# Mutating a nanobody against a cupin domain protein

The target is a cupin domain-containing protein from Pseudomonadota, possibly one domain of a longer chain.

Target sequence: MPFFNLDDMPPAFVTPAHSTAHGCLVSGSGIEVGVFSYKAGQGAREHFHPQEQILVVLEGVARFTLNGETHEMGPRRAVVVPPMLPHRLEAVTDVTVVSSKTMIDGVGHRIG

The site is made of loops and comprises target A17, H18, R45 to F48, P50, N67, M84 to P86 and I104.

Starting nanobody: EVQLVESGGGLVQAGGSLRLSCVASGISVETAELAWYRQPPGNERDWVATIHKKNIGYADSVKGRFTVSRDNAKNTLYLQMNSLEPEDTATYYCWDQDNDIWGQGTLVTVSS

The two are predicted to dock like this:
């Protein structure tokens, strides 16, 4: 069934080898979208992946670094992460984001 | 156990070329998620290049001058550096993303 209520989905750590992102994923054949939270002081360590990613902050403030350039991102700010470019995220406050990634060989966000 | 050992650094004149090697054990360079980083004296570590299977990324500052490659039979990752500039002076490291293992580094000094 292609209709989802994320509130009915049990949240999980999405990529625990790289981040504390905690939330839910909706996976299509070509694109995956997640809604994740990070607690203040946590985030995602520097990493790269072949999936292009677009991330939008919904609530809170994150410090996002892409290829060594750091920006503070509050609500309604977005970043495009090109394939293979290193990036990291630091939650300045508690943060909620929407993250979209391309699917490559059945893998979107769950890279490890 | 995963180990990465860099070599090939040295003193080179501006405009010159140098090839760095990173010999891996405990992983396969054919499939591993690998990167080159560099740390200029007195500065933070900067991304240079990433490689995973067919996917390759380069920092803007090195595009067209540096090429990453690998020799699967020797389990070795290479960084070919051409048209070197004094700003390329740094200790160069290879990095295995999944295991979070760094090599010891190899120093490159580019003199004017």
């Amino acid at each position: 069934m292609p209709f989802f209520n994320l509130d009915d989905m049990p949240p999980a750590f999405v990529t625990p080898a790289h981040s504390t992102a905690h939330g839910c994923l909706v996976s299509g054949s070509g694109i995956e979208v997640g809604v994740f939270s990070y607690k203040a002081g946590q985030g995602a360590r520097e990493h790269f992946h072949p999936q292009e990613q677009i991330l939008v902050v919904l609530e809170g403030v994150a410090r996002f670094t892409l290829n060594g350039e750091t920006h503070e991102m509050g609500p309604r700010r977005a970043v495009v992460v090109p394939p293979m470019l290193p990036h990291r995220l630091e939650a300045v406050t508690d943060v909620t984001v929407v993250s979209s990634k391309t699917m490559i060989d059945g893998v979107g966000h769950r890279i490890g | 156990e995963v180990q990465l050992v860099e070599s090939g650094g040295g003193l080179v004149q501006a405009g010159g070329s140098l090839r760095l090697s990173c010999v891996a054990s405990g992983i396969s360079v054919e499939t591993a998620e690998l990167a080159w980083y560099r740390q200029p004296p007195g500065n933070e570590r900067d991304w240079v290049a990433t490689i995973h299977k067919k996917n390759i990324g380069y920092a803007d500052s090195v595009k067209g001058r540096f090429t990453v490659s690998r020799d699967n039979a020797k389990n070795t990752l290479y960084l070919q550096m051409n048209s070197l500039e004094p700003e390329d002076t740094a200790t160069y490291y290879c990095w295995d993303q999944d295991n979070d293992i760094w090599g010891q580094g190899t120093l490159v000094t580019v003199s004017s």

Positions are numbered sequentially, not by an antibody scheme. All structures and outcomes here are computational predictions, not measured results.

At the start, binder E33, T50, W95 and Q97 surround target F48, and binder N55 meets target M84. From the framework, Y37 hydrogen bonds to target E46, and W47 rests on target N67, L85 and P86. Each mutant is built on and compared with the baseline, the top-ranked design at that point.

## 1. D100R

D100R in CDR3 ranks far worse than the baseline. The aspartate only grazes target R45, and with arginine the complex cannot be modelled reliably. Placing a positive charge beside another may be the cause.

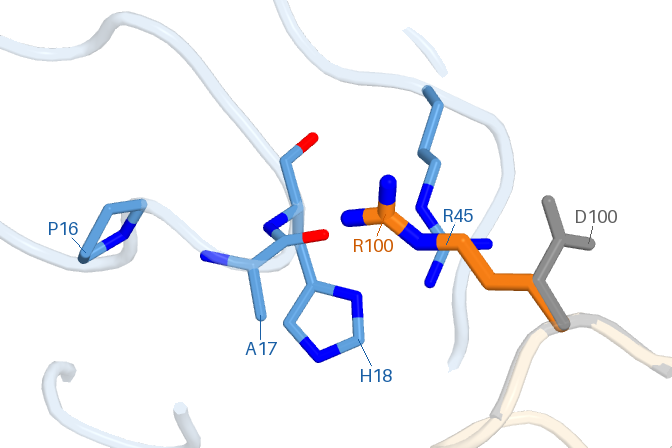
D100R overlaid on the baseline pose near target P16, A17, H18 and R45, with the old side chain gray, the new one orange and target residues blue. Only one of the repeated predictions is pictured each time, with dashes for its possible hydrogen bonds; some don't hold up in repeat predictions, and the text doesn't count them.

## 2. I56L

With I56L in CDR2, the ranking is essentially unchanged. Both isomers just brush target M84, so the position of the branch seems unimportant. The baseline keeps I56.

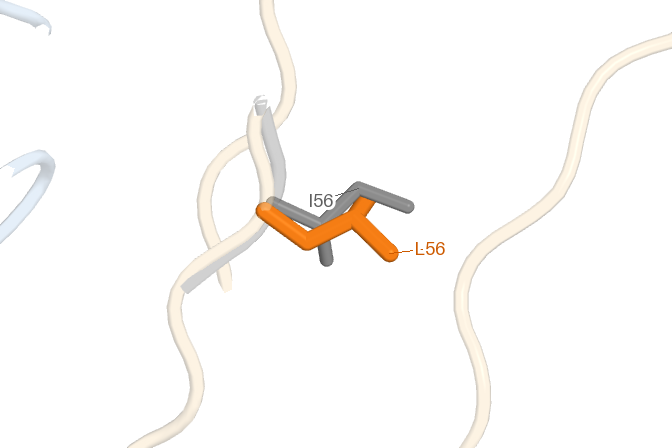
I56L, with no target residue near enough to draw.

## 3. L34I and Q97Y

Combining L34I in CDR1 with Q97Y in CDR3 gives a mutant that is far inferior by the score. Binder L34 hardly reaches target F48, but Q97 lies against target H18, H47 and F48 and hydrogen bonds to R45 and the F48 backbone. The mutant has no dependable binding arrangement. A rigid ring may not fit at 97, or isoleucine may disturb the nanobody's core; the pair cannot distinguish these.

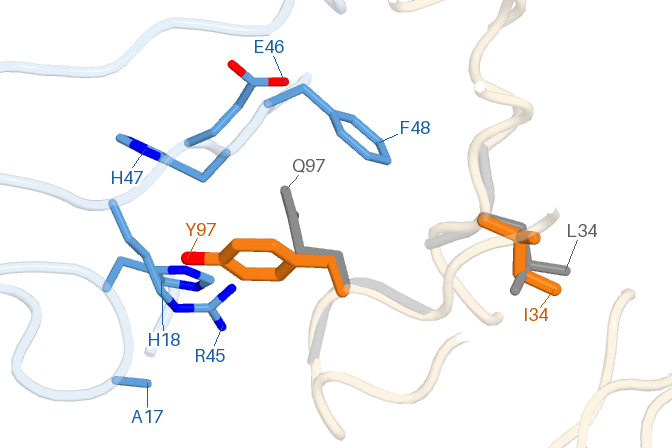
Q97Y and L34I overlaid on the baseline pose, near target H18 and R45 to F48.

## 4. N55Y and Q97N

N55Y in CDR2, together with Q97N, ranks better. Where N55 met only target M84, the tyrosine spans target P50, M84 and I104, a nonpolar patch suited to an aromatic ring. Binder H52 also gains contact with target P50.

The shorter N97 gives up target H18 but keeps H47, F48 and both hydrogen bonds. The new contacts point toward Y55, although neither mutation is tested alone. Both enter the baseline.

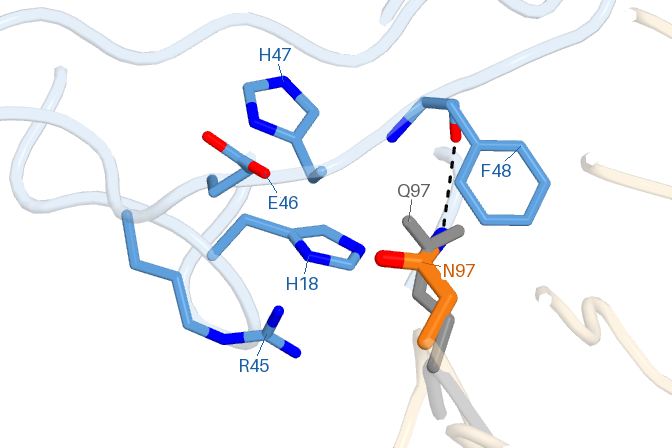
Q97N beside target H18 and R45 to F48.

## 5. E33G

E33G in CDR1 is superior by the score. The glutamate lay against target F48, which glycine scarcely reaches, and binder H52 now contacts target M84 as well. Removing a charge from beside a nonpolar ring plausibly helps, and the freed space may let CDR2 settle closer. G33 joins the baseline.

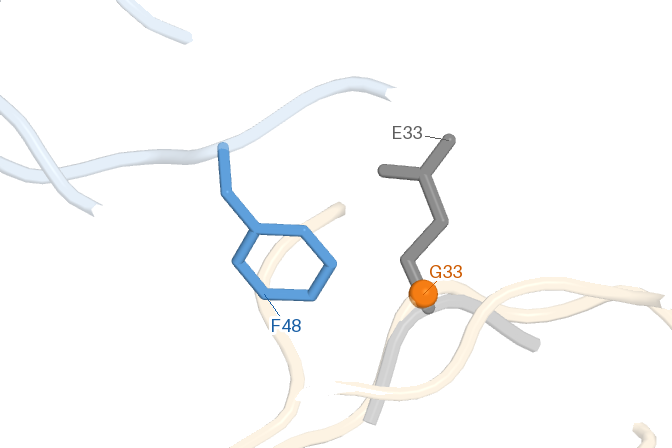
E33G next to target F48.

## 6. T50I

The CDR2 mutant T50I ranks far worse. Threonine sits against target F48 and hydrogen bonds to the target M84 backbone. Isoleucine touches both residues but has no hydroxyl, and the bond disappears. Binder Y55 also loses target I104, though binder W47 gains a hydrogen bond to target N67. Extra bulk and the missing bond may both contribute.

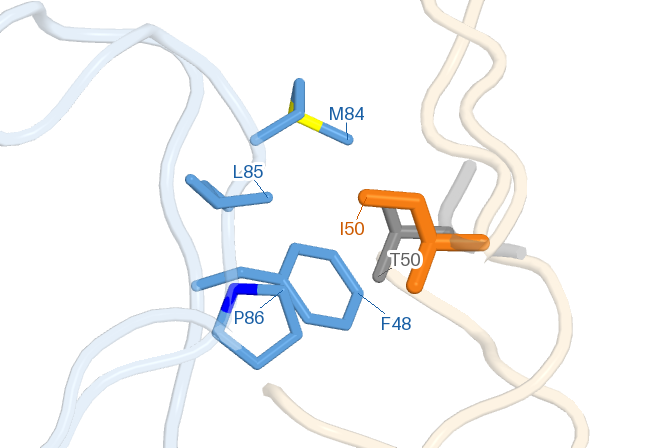
T50I among target F48, M84, L85 and P86.

## 7. S28T and K53R

S28T in CDR1 and K53R in CDR2 together leave the score about level. Both are conservative, and neither position holds a lasting contact with the target before or after. Neither is kept.

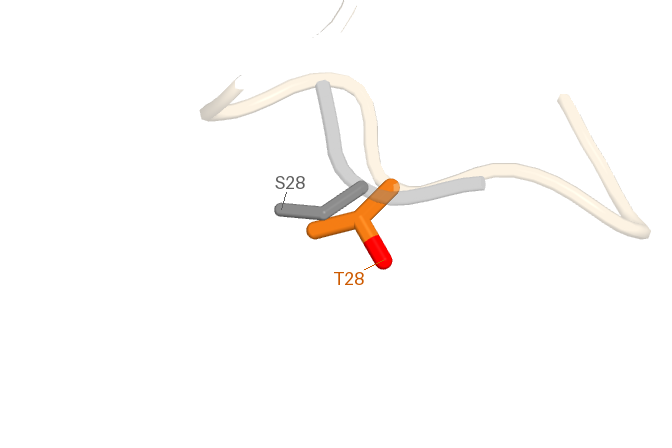
S28T, with no target residue in drawing range.

## 8. S28T

On its own, S28T also ranks alongside the baseline. The added methyl group finds nothing on the target to engage, and the serine stays.

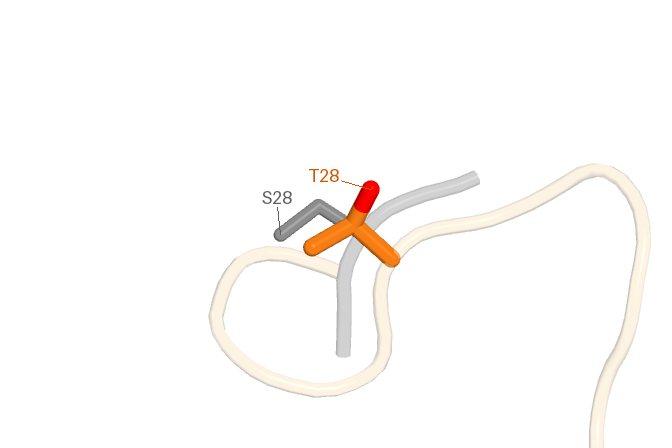
S28T, shown without target residues because none is close.

## 9. I51K

I51K in CDR2 makes no real difference to the ranking. Lysine, like isoleucine, only skims target F48 and M84. Tolerance of so different a side chain suggests that it contributes little to the interface. I51 is retained.

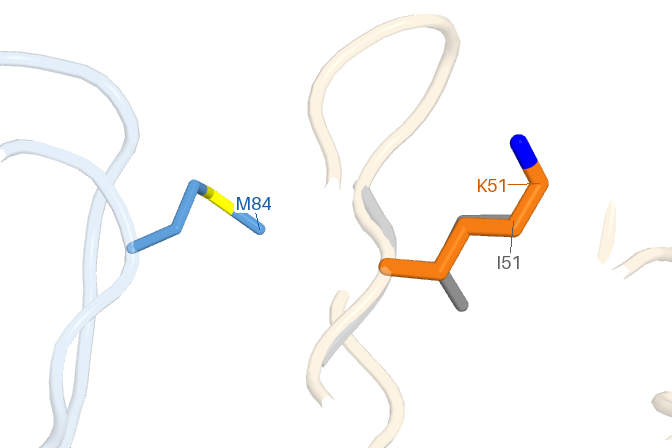
I51K near target M84.

## 10. E30R and G57S

The mutant carrying E30R in CDR1 and G57S in CDR2 is roughly equal by the score. Position 30 stays clear of the target. Serine adds a faint touch on target P83 to the one glycine had on M84, and binder T50 picks up target P86. These additions bring no evident benefit, so the baseline stands.

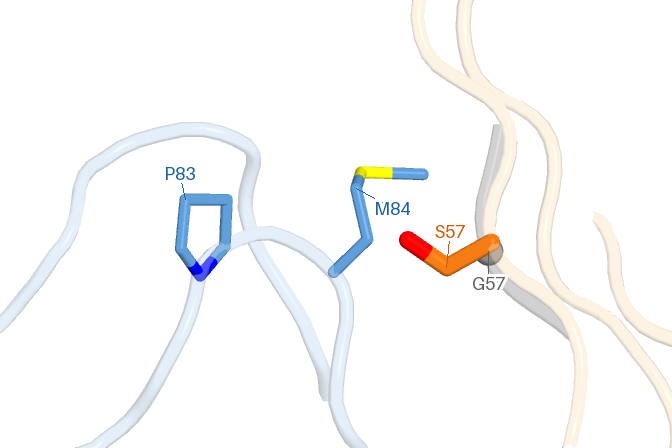
G57S beside target P83 and M84.

## 11. T50Y and I51M

T50Y with I51M, both in CDR2, is far inferior by the score. No trustworthy complex emerges to replace the one in which T50 touches target F48 and bonds to the M84 backbone. Since position 51 is marginal and accepts lysine, the large ring at 50 is the likelier cause.

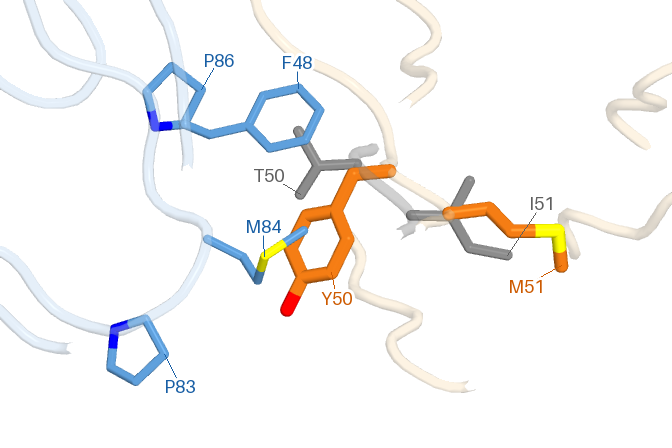
T50Y and I51M with target F48, P83, M84 and P86.

## 12. E30R

E30R alone ranks about the same as the baseline and is not adopted. Neither side chain consistently reaches the target, which probably explains why even a charge reversal goes unnoticed.

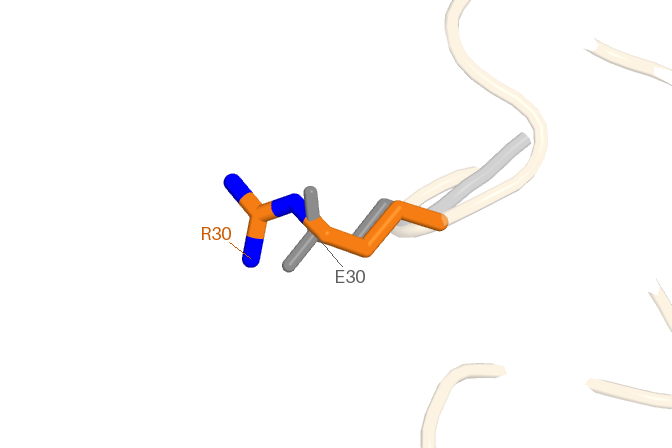
E30R, with no target residue close enough to show.

## 13. L34R and Y55L

L34R in CDR1 plus Y55L in CDR2 ranks worse. Leucine at 55 keeps target P50 and M84 but falls short of I104, consistent with the tyrosine's reach being useful. Position 34 still only brushes target F48, but it normally faces a nanobody's core, where a charge would be unwelcome. Either mutation could be responsible.

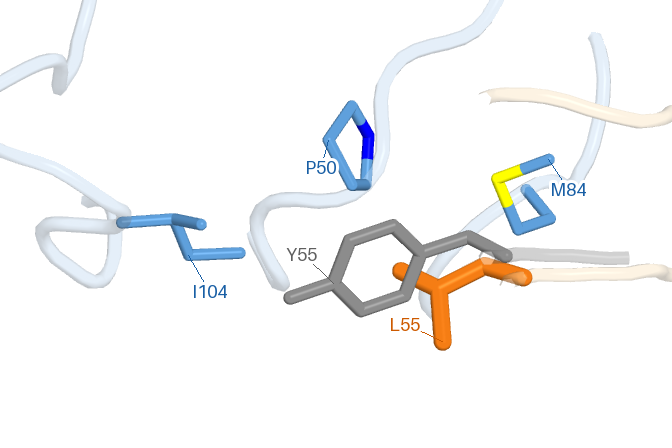
Y55L against target P50, M84 and I104.

## 14. T50R

By the score, T50R is far inferior. Arginine preserves the target F48 contact and the hydrogen bond to the M84 backbone, so that bond alone is not enough. Binder A35 gains target F48, and binder K53 forms a salt bridge with target D105, but binder W47 loses target N67 and L85. The long side chain seems to shift the nanobody, suggesting that size matters at 50.

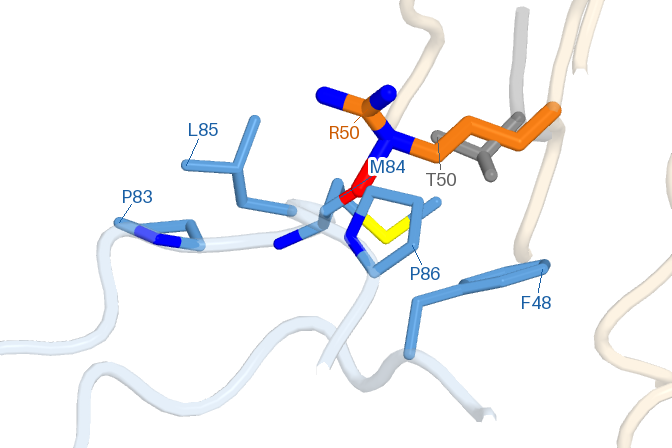
T50R amid target F48 and P83 to P86.

## 15. A35I

A35I in CDR1 ranks far below the baseline. Isoleucine presses against target F48, which alanine barely reached, yet binder W95 loses F48 and binder H52 loses target M84. The added bulk appears to displace established contacts around the ring.

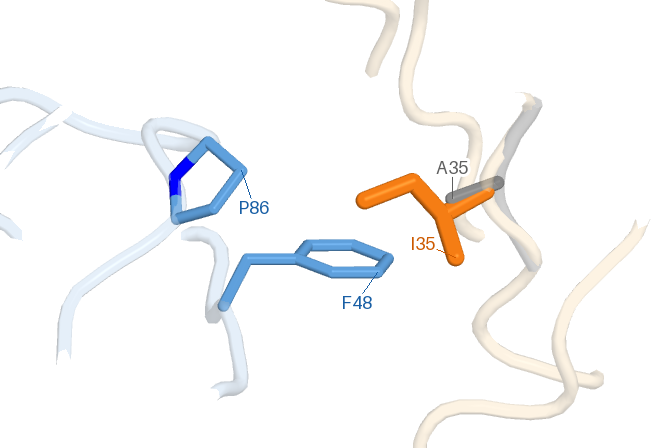
A35I near target F48 and P86.

## 16. I51M and D98L

Pairing I51M in CDR2 with D98L in CDR3 ranks far worse. Position 51 remains peripheral. Binder D98 lightly touched target A17, H18 and R45, whereas leucine contacts target G112 and makes a backbone hydrogen bond to R45. Binder A35 also gains target F48.

These contacts do not explain the drop. Losing a negative charge near target R45 is a possibility, but D98L is not isolated.

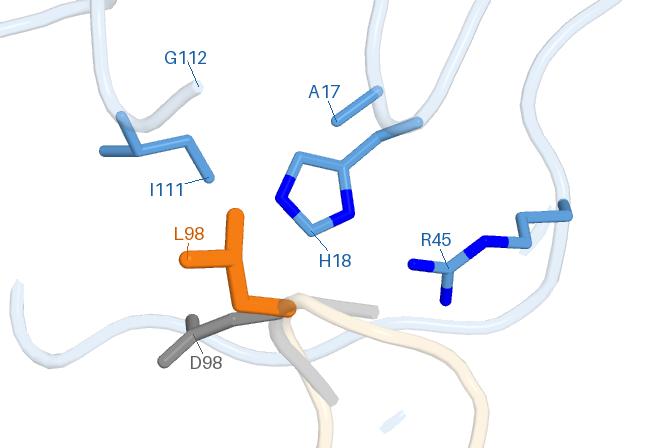
D98L with target A17, H18, R45, I111 and G112.

## 17. G57R and N97R

G57R in CDR2 with N97R in CDR3 is about even by the score. R57 hydrogen bonds to the target P83 backbone and lies along M84 and L85, well beyond glycine's reach. R97 keeps the asparagine's contacts and hydrogen bonds and regains target H18. Binder T50 adds target P86, and binder D98 bonds to target H18 and R45.

More contacts thus bring no stronger predicted binding, perhaps because immobilizing and dehydrating arginines is costly. Neither mutation is carried forward.

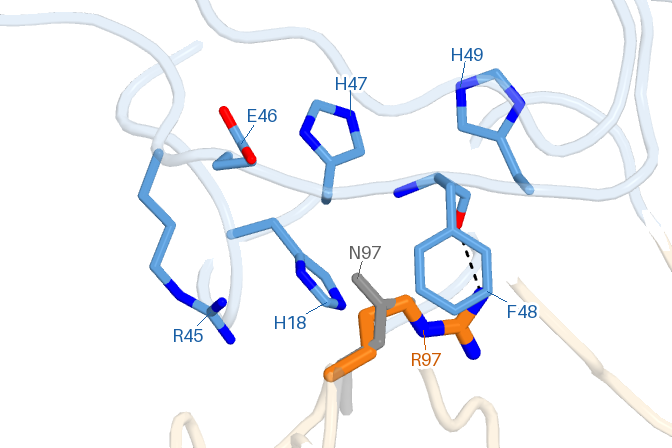
N97R alongside target H18 and R45 to H49.

## 18. T50Y

As a single mutation, T50Y ranks far worse. Again no reliable complex is modelled, so the tyrosine suffices for the loss seen in mutant 11. The space threonine fills between target F48 and M84 is probably too tight for a ring.

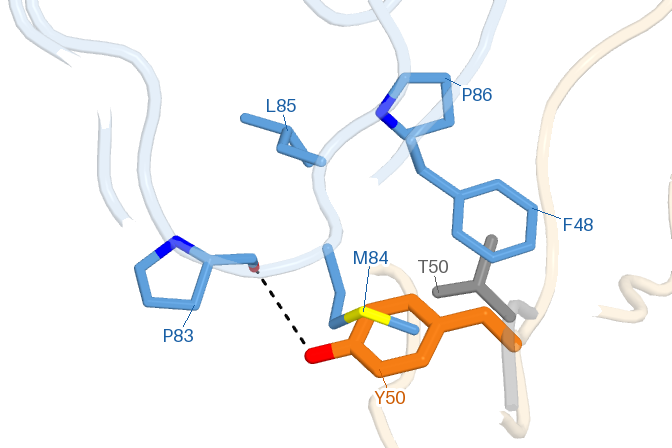
T50Y beside target F48 and P83 to P86.

## 19. G33I and L34V

The CDR1 pair G33I and L34V proves far inferior by the score. Both baseline residues only graze target F48, and the mutant cannot be placed with confidence. Isoleucine may crowd the space opened at 33, although valine could also unsettle the core.

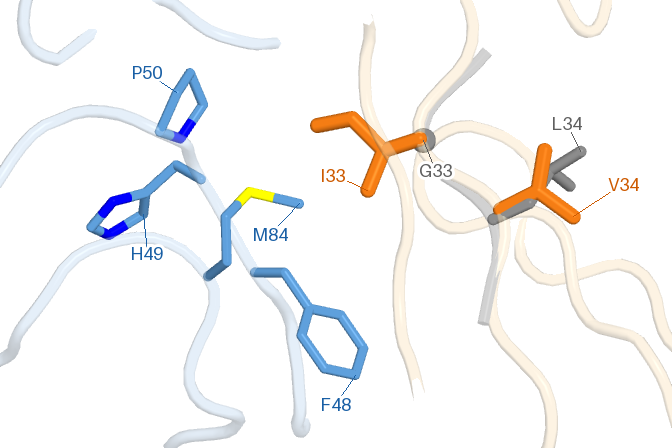
G33I and L34V near target F48, H49, P50 and M84.

## What the target favors

The best design carries E33G, N55Y and Q97N. It ranks far better than the start, and its interface is predicted with confidence.

Final nanobody: EVQLVESGGGLVQAGGSLRLSCVASGISVETAGLAWYRQPPGNERDWVATIHKKYIGYADSVKGRFTVSRDNAKNTLYLQMNSLEPEDTATYYCWDNDNDIWGQGTLVTVSS

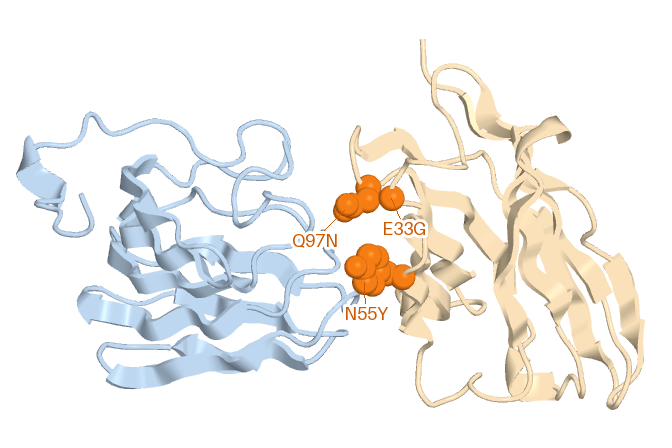
The final complex, with the target pale blue, the binder pale orange and side chains that differ from the start as orange spheres.

The predictions favor a close, uncrowded fit around target F48, supplied by binder T50, W95 and N97, with glycine at 33 and alanine at 35 leaving room. Position 50 suits a small side chain able to hydrogen bond to the target M84 backbone; isoleucine, arginine and tyrosine all rank far worse. At 97, a polar residue maintains the bonds to target R45 and F48.

They also favor aromatic cover, from binder Y55 and H52, over the patch formed by target P50, M84 and I104. Framework Y37 holds target E46 and P86, and W47 holds target N67, L85 and P86, though neither these two nor H52 and W95 are tested by mutation.

Near target R45, the modelled preference is to keep binder D100 and, less certainly, D98. Binder L34 is also safer left alone, since every mutant changing it ranks worse, albeit always with a second mutation. The substitutions tried at binder 28, 30, 53, 56 and 57, along with I51K, change little. The main things the predictions advise against are added bulk around target F48 and an arginine at binder 100.